User: A tyrosine sits among aspartates in a loop of my target, a bacterial plasmid pRiA4b Orf3-like domain-containing protein. How does this 78-residue minibinder engage that site?

Target: MKNQIFKFRVSIDKRIYRVLEVKGGMSLYKFAETITKAYDFYFDHCFGFFNVTQGNIFDSEEVYELFTDLEDCESTPGAKGVKKEYVSAVFHPGKKMTFYFDYGDDWHFLTECLEVNEPNSQKKYPQVVEAKGKIEQYPIYDDEDEEDFDDDAFEEAINQR

Starting binder: QFFFYNPEDFREAIRLYRYIDRAVRDRSKSRAFARLSVRFESVFKRIKREVERGNEPPPDLVEAFERLFFELLAFLRQ

This is the structural model for those sequences.
Amino acid sequence: MKNQIFKFRVSIDKRIYRVLEVKGGMSLYKFAETITKAYDFYFDHCFGFFNVTQGNIFDSEEVYELFTDLEDCESTPGAKGVKKEYVSAVFHPGKKMTFYFDYGDDWHFLTECLEVNEPNSQKKYPQVVEAKGKIEQYPIYDDEDEEDFDDDAFEEAINQR
Amino acid sequence: QFFFYNPEDFREAIRLYRYIDRAVRDRSKSRAFARLSVRFESVFKRIKREVERGNEPPPDLVEAFERLFFELLAFLRQ
């Protein structure tokens, strides 16, 4: 399963989505980063994967949350981490989860596993195989702030455990 | 100290969080600053969850929010 290719539809709604192909051995941490890149978001906030996809995601019983992997941060009760859990261990065709990104701005991405296939030697993974719609992470703020963001400093801070 | 009990006070917490969040987009390489930002997000999540459940956030949580806000603000003013 870790060498197989998991195909996902990751959507904000019916008009705004990305279709991704990723290796089953990809960690949920890297999967979160892959999703944000597919939407041209900075990977600049904490996140989790929650099994509730309709209603309040914090009623979820299956939760994978970055805070669980961090010192001095309280996670949702019962949550597993994201750095040691893999796509192939969590997802299978037909499974849906909410990818929740940024506890301040509350971005919700419906993350649906569509199929699992053998790798194609002519392709590189991960990849975006379809993109529809455009959405801005920070639509009110000027472009000046985008040049100043340092993804490396954020990633370094959360990886110093 | 901040009071986050009523909706108007929680709107202030949202405003203060977003002020820091937008200003924190400073590209400094400070690991200490980034660690504070993660803790601030965690504390903000907890306050929001308590308010959404109809609870008054515990005083310790409000104090943590205020401390982190001013620590981050101090970094922004350097």
């Amino acid at each position: 399963m870790k060498n197989q290719i998991f195909k996902f539809r990751v959507s904000i709604d019916k008009r705004i989505y990305r279709v991704l192909e990723v290796k089953g051995g990809m960690s949920l941490y890297k999967f979160a980063e892959t999703i944000t890149k597919a939407y041209d978001f900075y990977f600049d906030h904490c996140f989790g994967f929650f099994n509730v996809t309709q209603g309040n995601i914090f009623d979820s019983e299956e939760v994978y949350e970055l805070f669980t992997d961090l010192e001095d941060c309280e996670s949702t009760p019962g949550a597993k981490g994201v750095k040691k859990e893999y796509v192939s261990a969590v997802f299978h065709p037909g499974k849906k989860m909410t990818f929740y990104f940024d506890y301040g701005d509350d971005w919700h991405f419906l993350t649906e596993c569509l199929e699992v296939n053998e790798p194609n030697s002519q392709k590189k993974y991960p990849q975006v195989v379809e993109a529809k719609g455009k959405i801005e992470q920070y639509p009110i703020y000027d472009d000046e702030d985008e040049e100043d963001f340092d993804d490396d400093a954020f990633e370094e801070a959360i990886n110093q455990r | 100290q901040f009071f986050f009990y009523n909706p108007e006070d929680f709107r202030e917490a949202i405003r203060l969080y977003r002020y820091i969040d937008r200003a924190v987009r400073d590209r400094s390489k400070s690991r200490a600053f980034a660690r504070l930002s993660v803790r601030f997000e965690s504390v903000f999540k907890r306050i929001k969850r308590e308010v959404e459940r109809g609870n008054e956030p515990p005083p310790d949580l409000v104090e943590a929010f205020e401390r982190l806000f001013f620590e981050l603000l101090a970094f922004l003013r350097q």

Reply: The structures here are modeled, so every effect on binding is a prediction rather than a measurement. That tyrosine is target Y103, and binder helix 2 lies against it through E41, F44, K45 and K48. Helix 1 reaches target H45, G104 and D105. The starting binder is the first baseline.

User: Does D21R+R46K+K48R strengthen binding?

Reply: No, predicted binding gets much weaker. In helix 1, R21 escapes the like charges of target D102 and D105 and pairs with target D44, but loses the hydrogen bond to target H45. In helix 2, K46 keeps the salt bridge to target E74, while R48 loses the hydrogen bond to target Y100. No single replacement can be blamed.

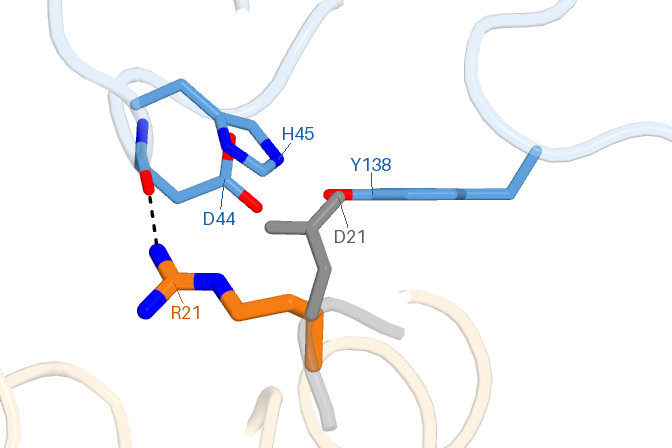
D21R near target D44, H45 and Y138, with the old side chain gray, the new one orange and target residues blue. The close-ups each come from a single predicted structure, whose polar contacts are dashed; the text counts only contacts that most of the models share.

User: Would you keep the R18M+R22K+K48R mutant or drop it?

Reply: Drop it; predicted binding suffers badly. No reliable pose emerges, so the new contacts are unknown. Binder R18 and R22 form salt bridges with target D105 in the baseline, which methionine cannot do, but the other replacements may matter as much.

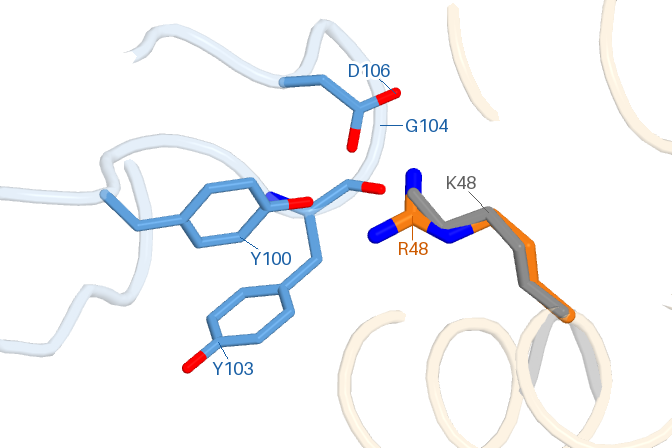
K48R overlaid on the baseline pose, with target Y100, Y103, G104 and D106.

User: Does A23L push affinity up or down?

Reply: Down, in the prediction. Neither side chain at this helix 1 position holds a lasting contact with the target. Binder Y17 gains contact with target H45, which does not explain the decline.

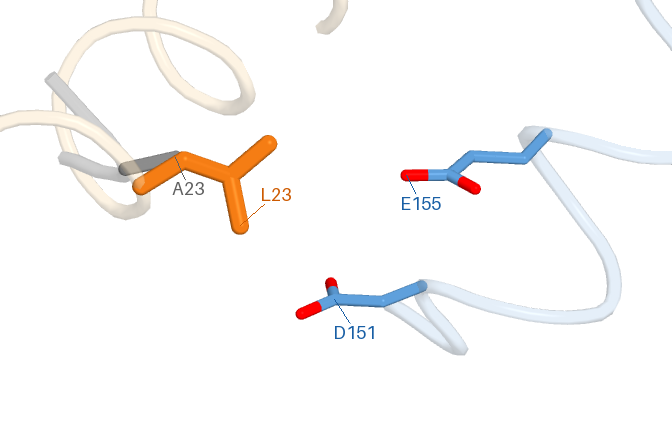
A23L with target D151 and E155.

User: Does Y17F make binding stronger?

Reply: No, it is predicted to be far weaker. Y17, in binder helix 1, rests on target G104, and the mutant cannot be placed with confidence. Only a hydroxyl is removed, and the baseline contacts do not show why that matters.

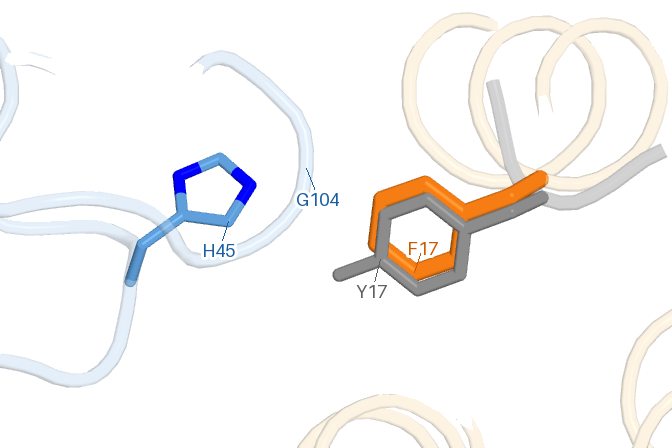
Y17F overlaid on the baseline pose, beside target H45 and G104.

User: Is R25T one to keep or drop?

Reply: Drop it; modeled binding suffers. The long arginine in binder helix 1 lies against target Y138. Threonine makes no stable contact, probably because it is too short to reach.

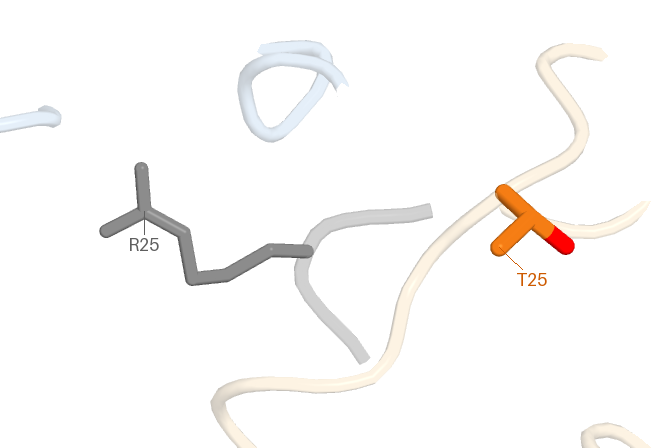
R25T, with no target residue near enough to draw.

User: What is your opinion of R22E: affinity up or down?

Reply: Sharply down, as computed. Binder R22 pairs with target D105 and leans on target Y138, whereas the mutant has no dependable pose. A negative charge facing this acidic loop is plausibly repelled.

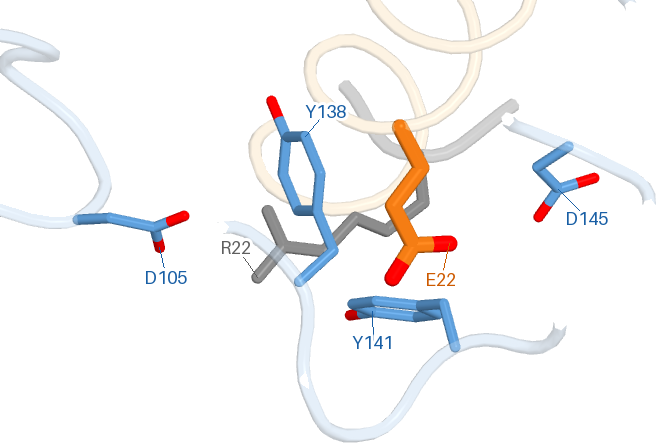
R22E overlaid on the baseline pose, with target D105, Y138, Y141 and D145.

User: Does K45M strengthen binding?

Reply: Yes, predicted binding is much stronger, and this mutant becomes the baseline. In binder helix 2, K45 lies against target F67 and Y103, with a salt bridge to target E65 and a hydrogen bond to target T76. Methionine gives up those polar links, keeps the aromatic neighbors and adds target S75. A flexible, uncharged chain probably suits the spot because it avoids the cost of stripping water from a charge.

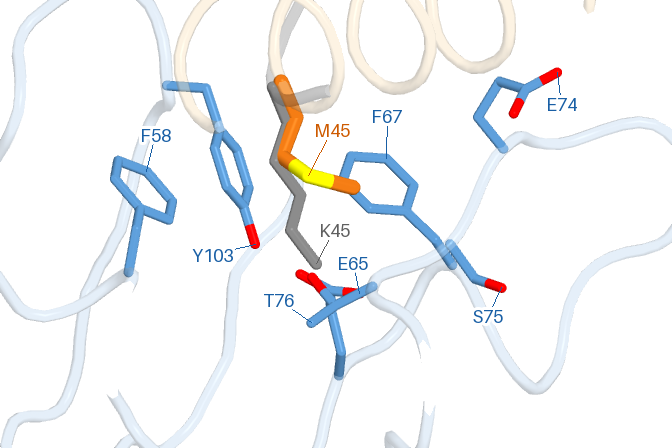
K45M among target F58, E65, F67, E74, S75, T76 and Y103.

User: Would you keep or drop Y17F+R18K+R46Q?

Reply: Either way; predicted binding hardly shifts, so the K45M baseline stays. Binder F17 still rests on target G104, and K18 keeps the salt bridge to target D105 without the hydrogen bond to the G104 backbone. Binder Q46 trades a salt bridge with target E74 for a hydrogen bond to target T76. Gains and losses may be canceling.

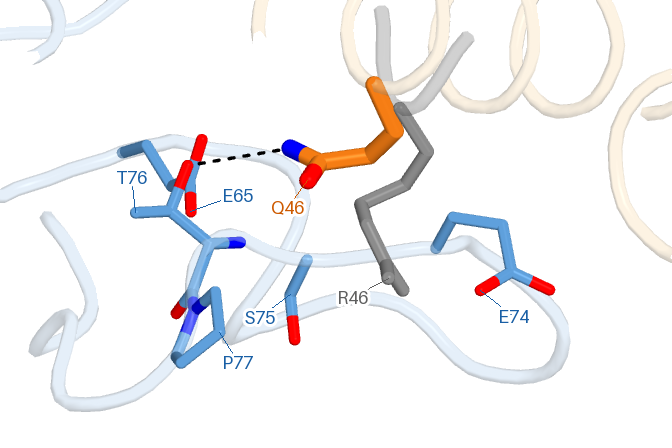
R46Q near target E65, E74, S75, T76 and P77.

User: Which way does F69L move affinity?

Reply: Down, according to the model. Neither residue at this helix 3 position touches the target consistently, yet binder R39 loses its salt bridge and hydrogen bond to target D72. The smaller side chain may disturb how the binder's helices sit together.

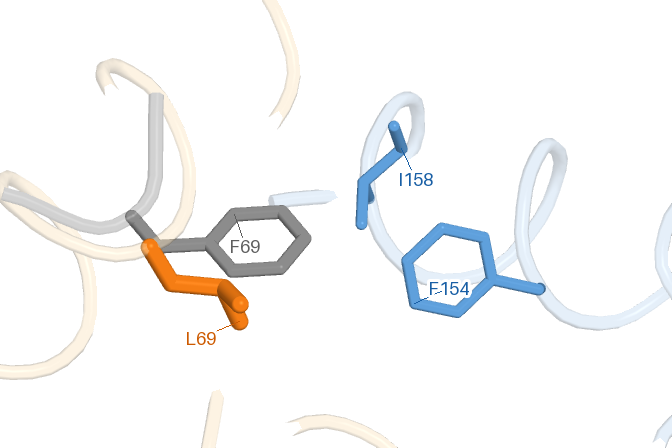
F69L with target F154 and I158.

User: Does R18K+V38A+E52K tighten binding?

Reply: Yes, it is predicted to, and these replacements join K45M in the new baseline. Binder K18 keeps the salt bridge to target D105 but not the bond to G104. In helix 2, V38 presses on target C46, while A38 only grazes that area. Binder K52 keeps the glutamate's contacts with target N56 and F58, and its charge may suit this acidic target better. Elsewhere, binder R53 gains a hydrogen bond to the target F58 backbone, and helix 3 gains contacts with target I158 and N159. The credit belongs to the combination.

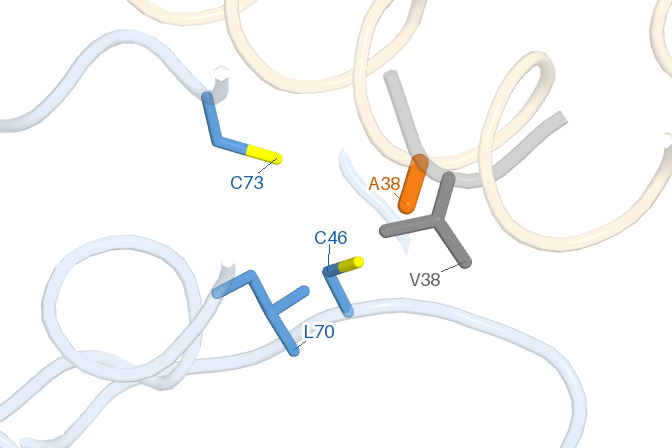
V38A beside target C46, L70 and C73.

User: Keep or drop Y19E+S42N+F44L?

Reply: Drop it; expected binding suffers heavily. In binder helix 1, Y19 lies on target F154 and hydrogen-bonds to target E155. Glutamate loses that hold and may be repelled. In helix 2, N42 keeps the hydrogen bond to the target E74 backbone but packs less against that residue, and L44 still meets target Y103. Their shares of the loss cannot be separated here.

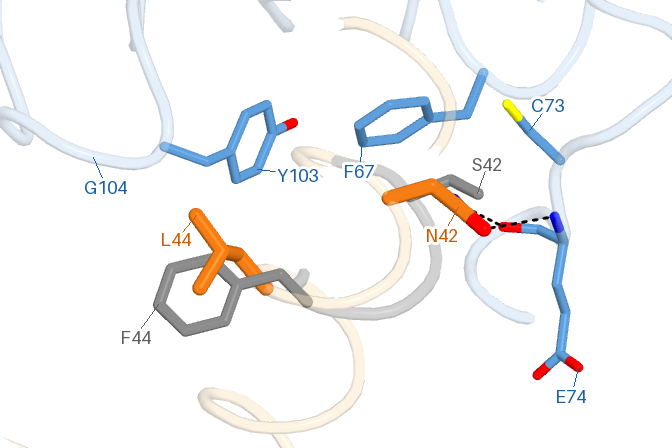
S42N and F44L with target F67, C73, E74, Y103 and G104.

User: And F44L alone, up or down?

Reply: Far down, in the prediction. Leucine still touches target Y103, but probably covers it less well than a flat aromatic ring does. Binder Y17 and D21 also lose their packing against target G104 and H45, respectively, suggesting that the phenylalanine helps seat helix 1.

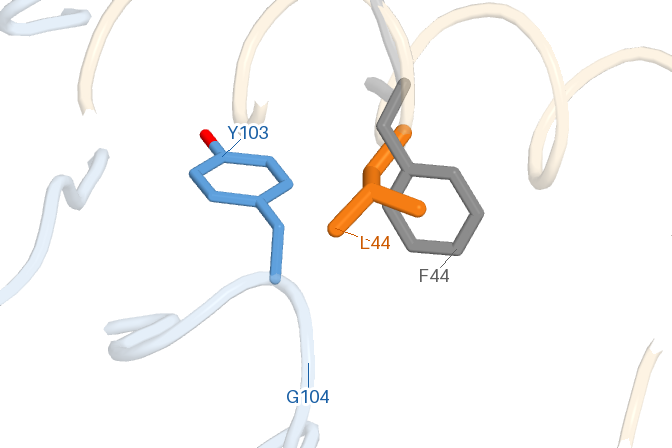
F44L beside target Y103 and G104.

User: Does Y17F alone strengthen binding on the current baseline?

Reply: No, modeled binding gets weaker. Either ring rests on target G104, so the contacts offer no explanation. Still, tyrosine is favored on each baseline where this replacement stands alone.

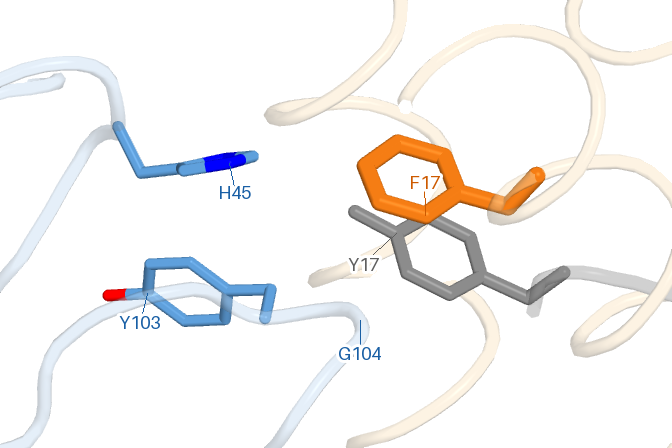
Y17F near target H45, Y103 and G104.

User: Would you keep S42N+F44L+L68T or drop it?

Reply: Drop it; predicted binding falls steeply. Binder N42 again loses packing against target E74, L44 stays on target Y103, and position 68 in helix 3 has no lasting target contact before or after. F44L alone causes a large decline, so this says little about the other replacements.

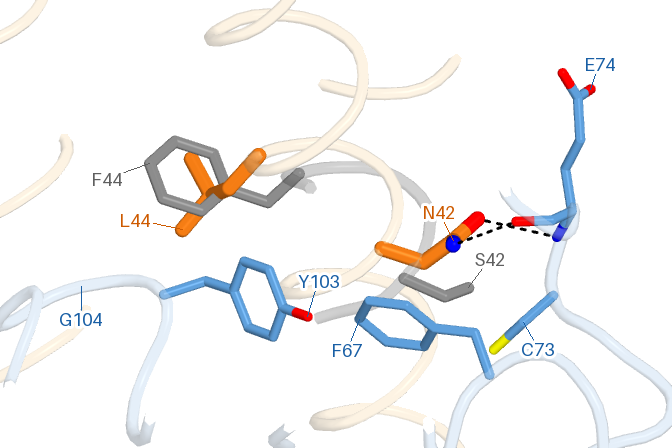
S42N and F44L among target F67, C73, E74, Y103 and G104.

User: I'd welcome your view on whether R46N+K48R+R53E raises or lowers affinity.

Reply: It is computed to lower it greatly. Along binder helix 2, N46 swaps the salt bridge with target E74 for a bond to its backbone. Binder R48 keeps the lysine's polar contacts but leaves target F58, and E53 loses the arginine's hold on target F58 and D59. Removing positive charge opposite these acids is a plausible cause, though no replacement is isolated.

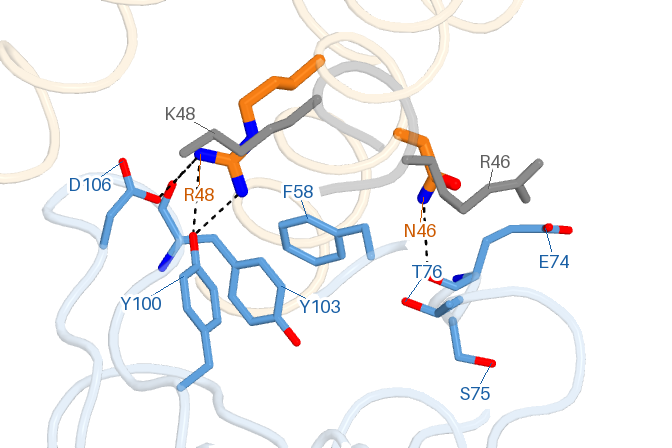
K48R and R46N with target F58, E74, S75, T76, Y100, Y103 and D106.

User: Does R25I+F44Y+L61N strengthen binding?

Reply: No, predicted binding is much weaker. Binder I25 keeps target Y138 and adds target D44, and Y44 remains on target Y103. In helix 3, N61 only brushes target E74, where leucine packs against it. The whole pose moves, so the cause is hard to place.

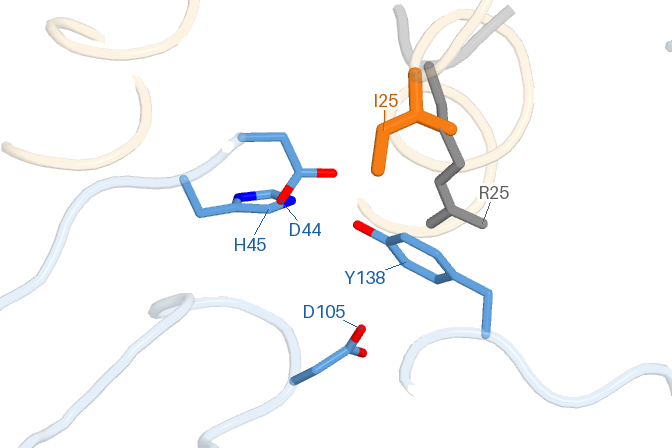
R25I near target D44, H45, D105 and Y138.

User: R77Q: keep or drop?

Reply: Either way; predicted binding stays about the same, and the baseline is unchanged. In binder helix 3, R77 forms a salt bridge with target E155 and a hydrogen bond to target N159, which glutamine loses. These contacts seem to add little, perhaps because water competes for them.

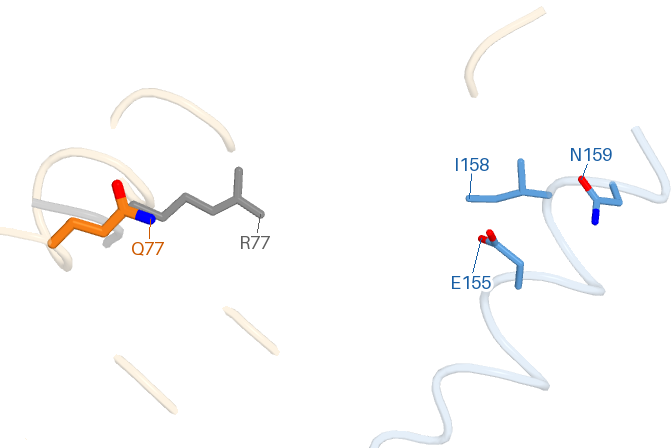
R77Q with target E155, I158 and N159.

User: Which design is best overall, and what does this target want?

Reply: The best carries R18K+V38A+K45M+E52K. It is predicted to bind far better than the start, with a confidently modeled interface.

Final binder: QFFFYNPEDFREAIRLYKYIDRAVRDRSKSRAFARLSARFESVFMRIKREVKRGNEPPPDLVEAFERLFFELLAFLRQ

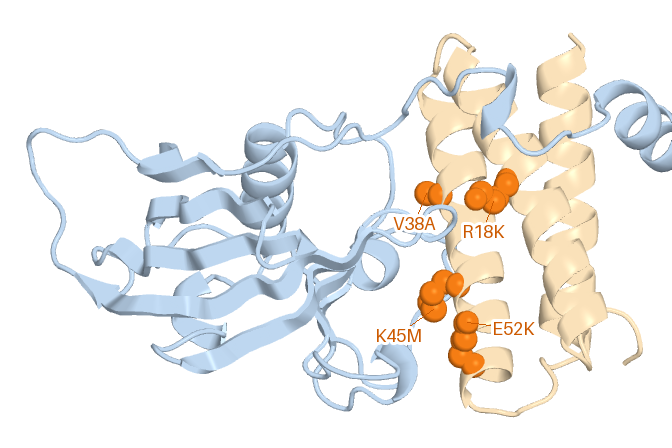
The final complex, with the target pale blue, the binder pale orange and side chains that differ from the start as orange spheres.

The predictions favor a nonpolar center on binder helix 2, with methionine at 45 against target F67 and Y103, and phenylalanine at 44 against Y103. In helix 1, they favor tyrosine at 17 over target G104 and a long arginine at 25 reaching target Y138.

Around that center, the favored design meets target acids with positive side chains: binder K18 with D105, R46 with E74, K48 with D106 and R53 with D59. Binder Y19 and helix 3 cover the target helix bearing F154 and I158. Support for most of these comes only from contacts and combined replacements, and not every salt bridge pays, as binder positions 45 and 77 suggest.

The predictions argue against an acid at binder position 22, leucine at 23, 44 or 69, threonine at 25 and phenylalanine at 17. K48R appears only in much weaker mutants, but never alone, so it calls for caution rather than a rule.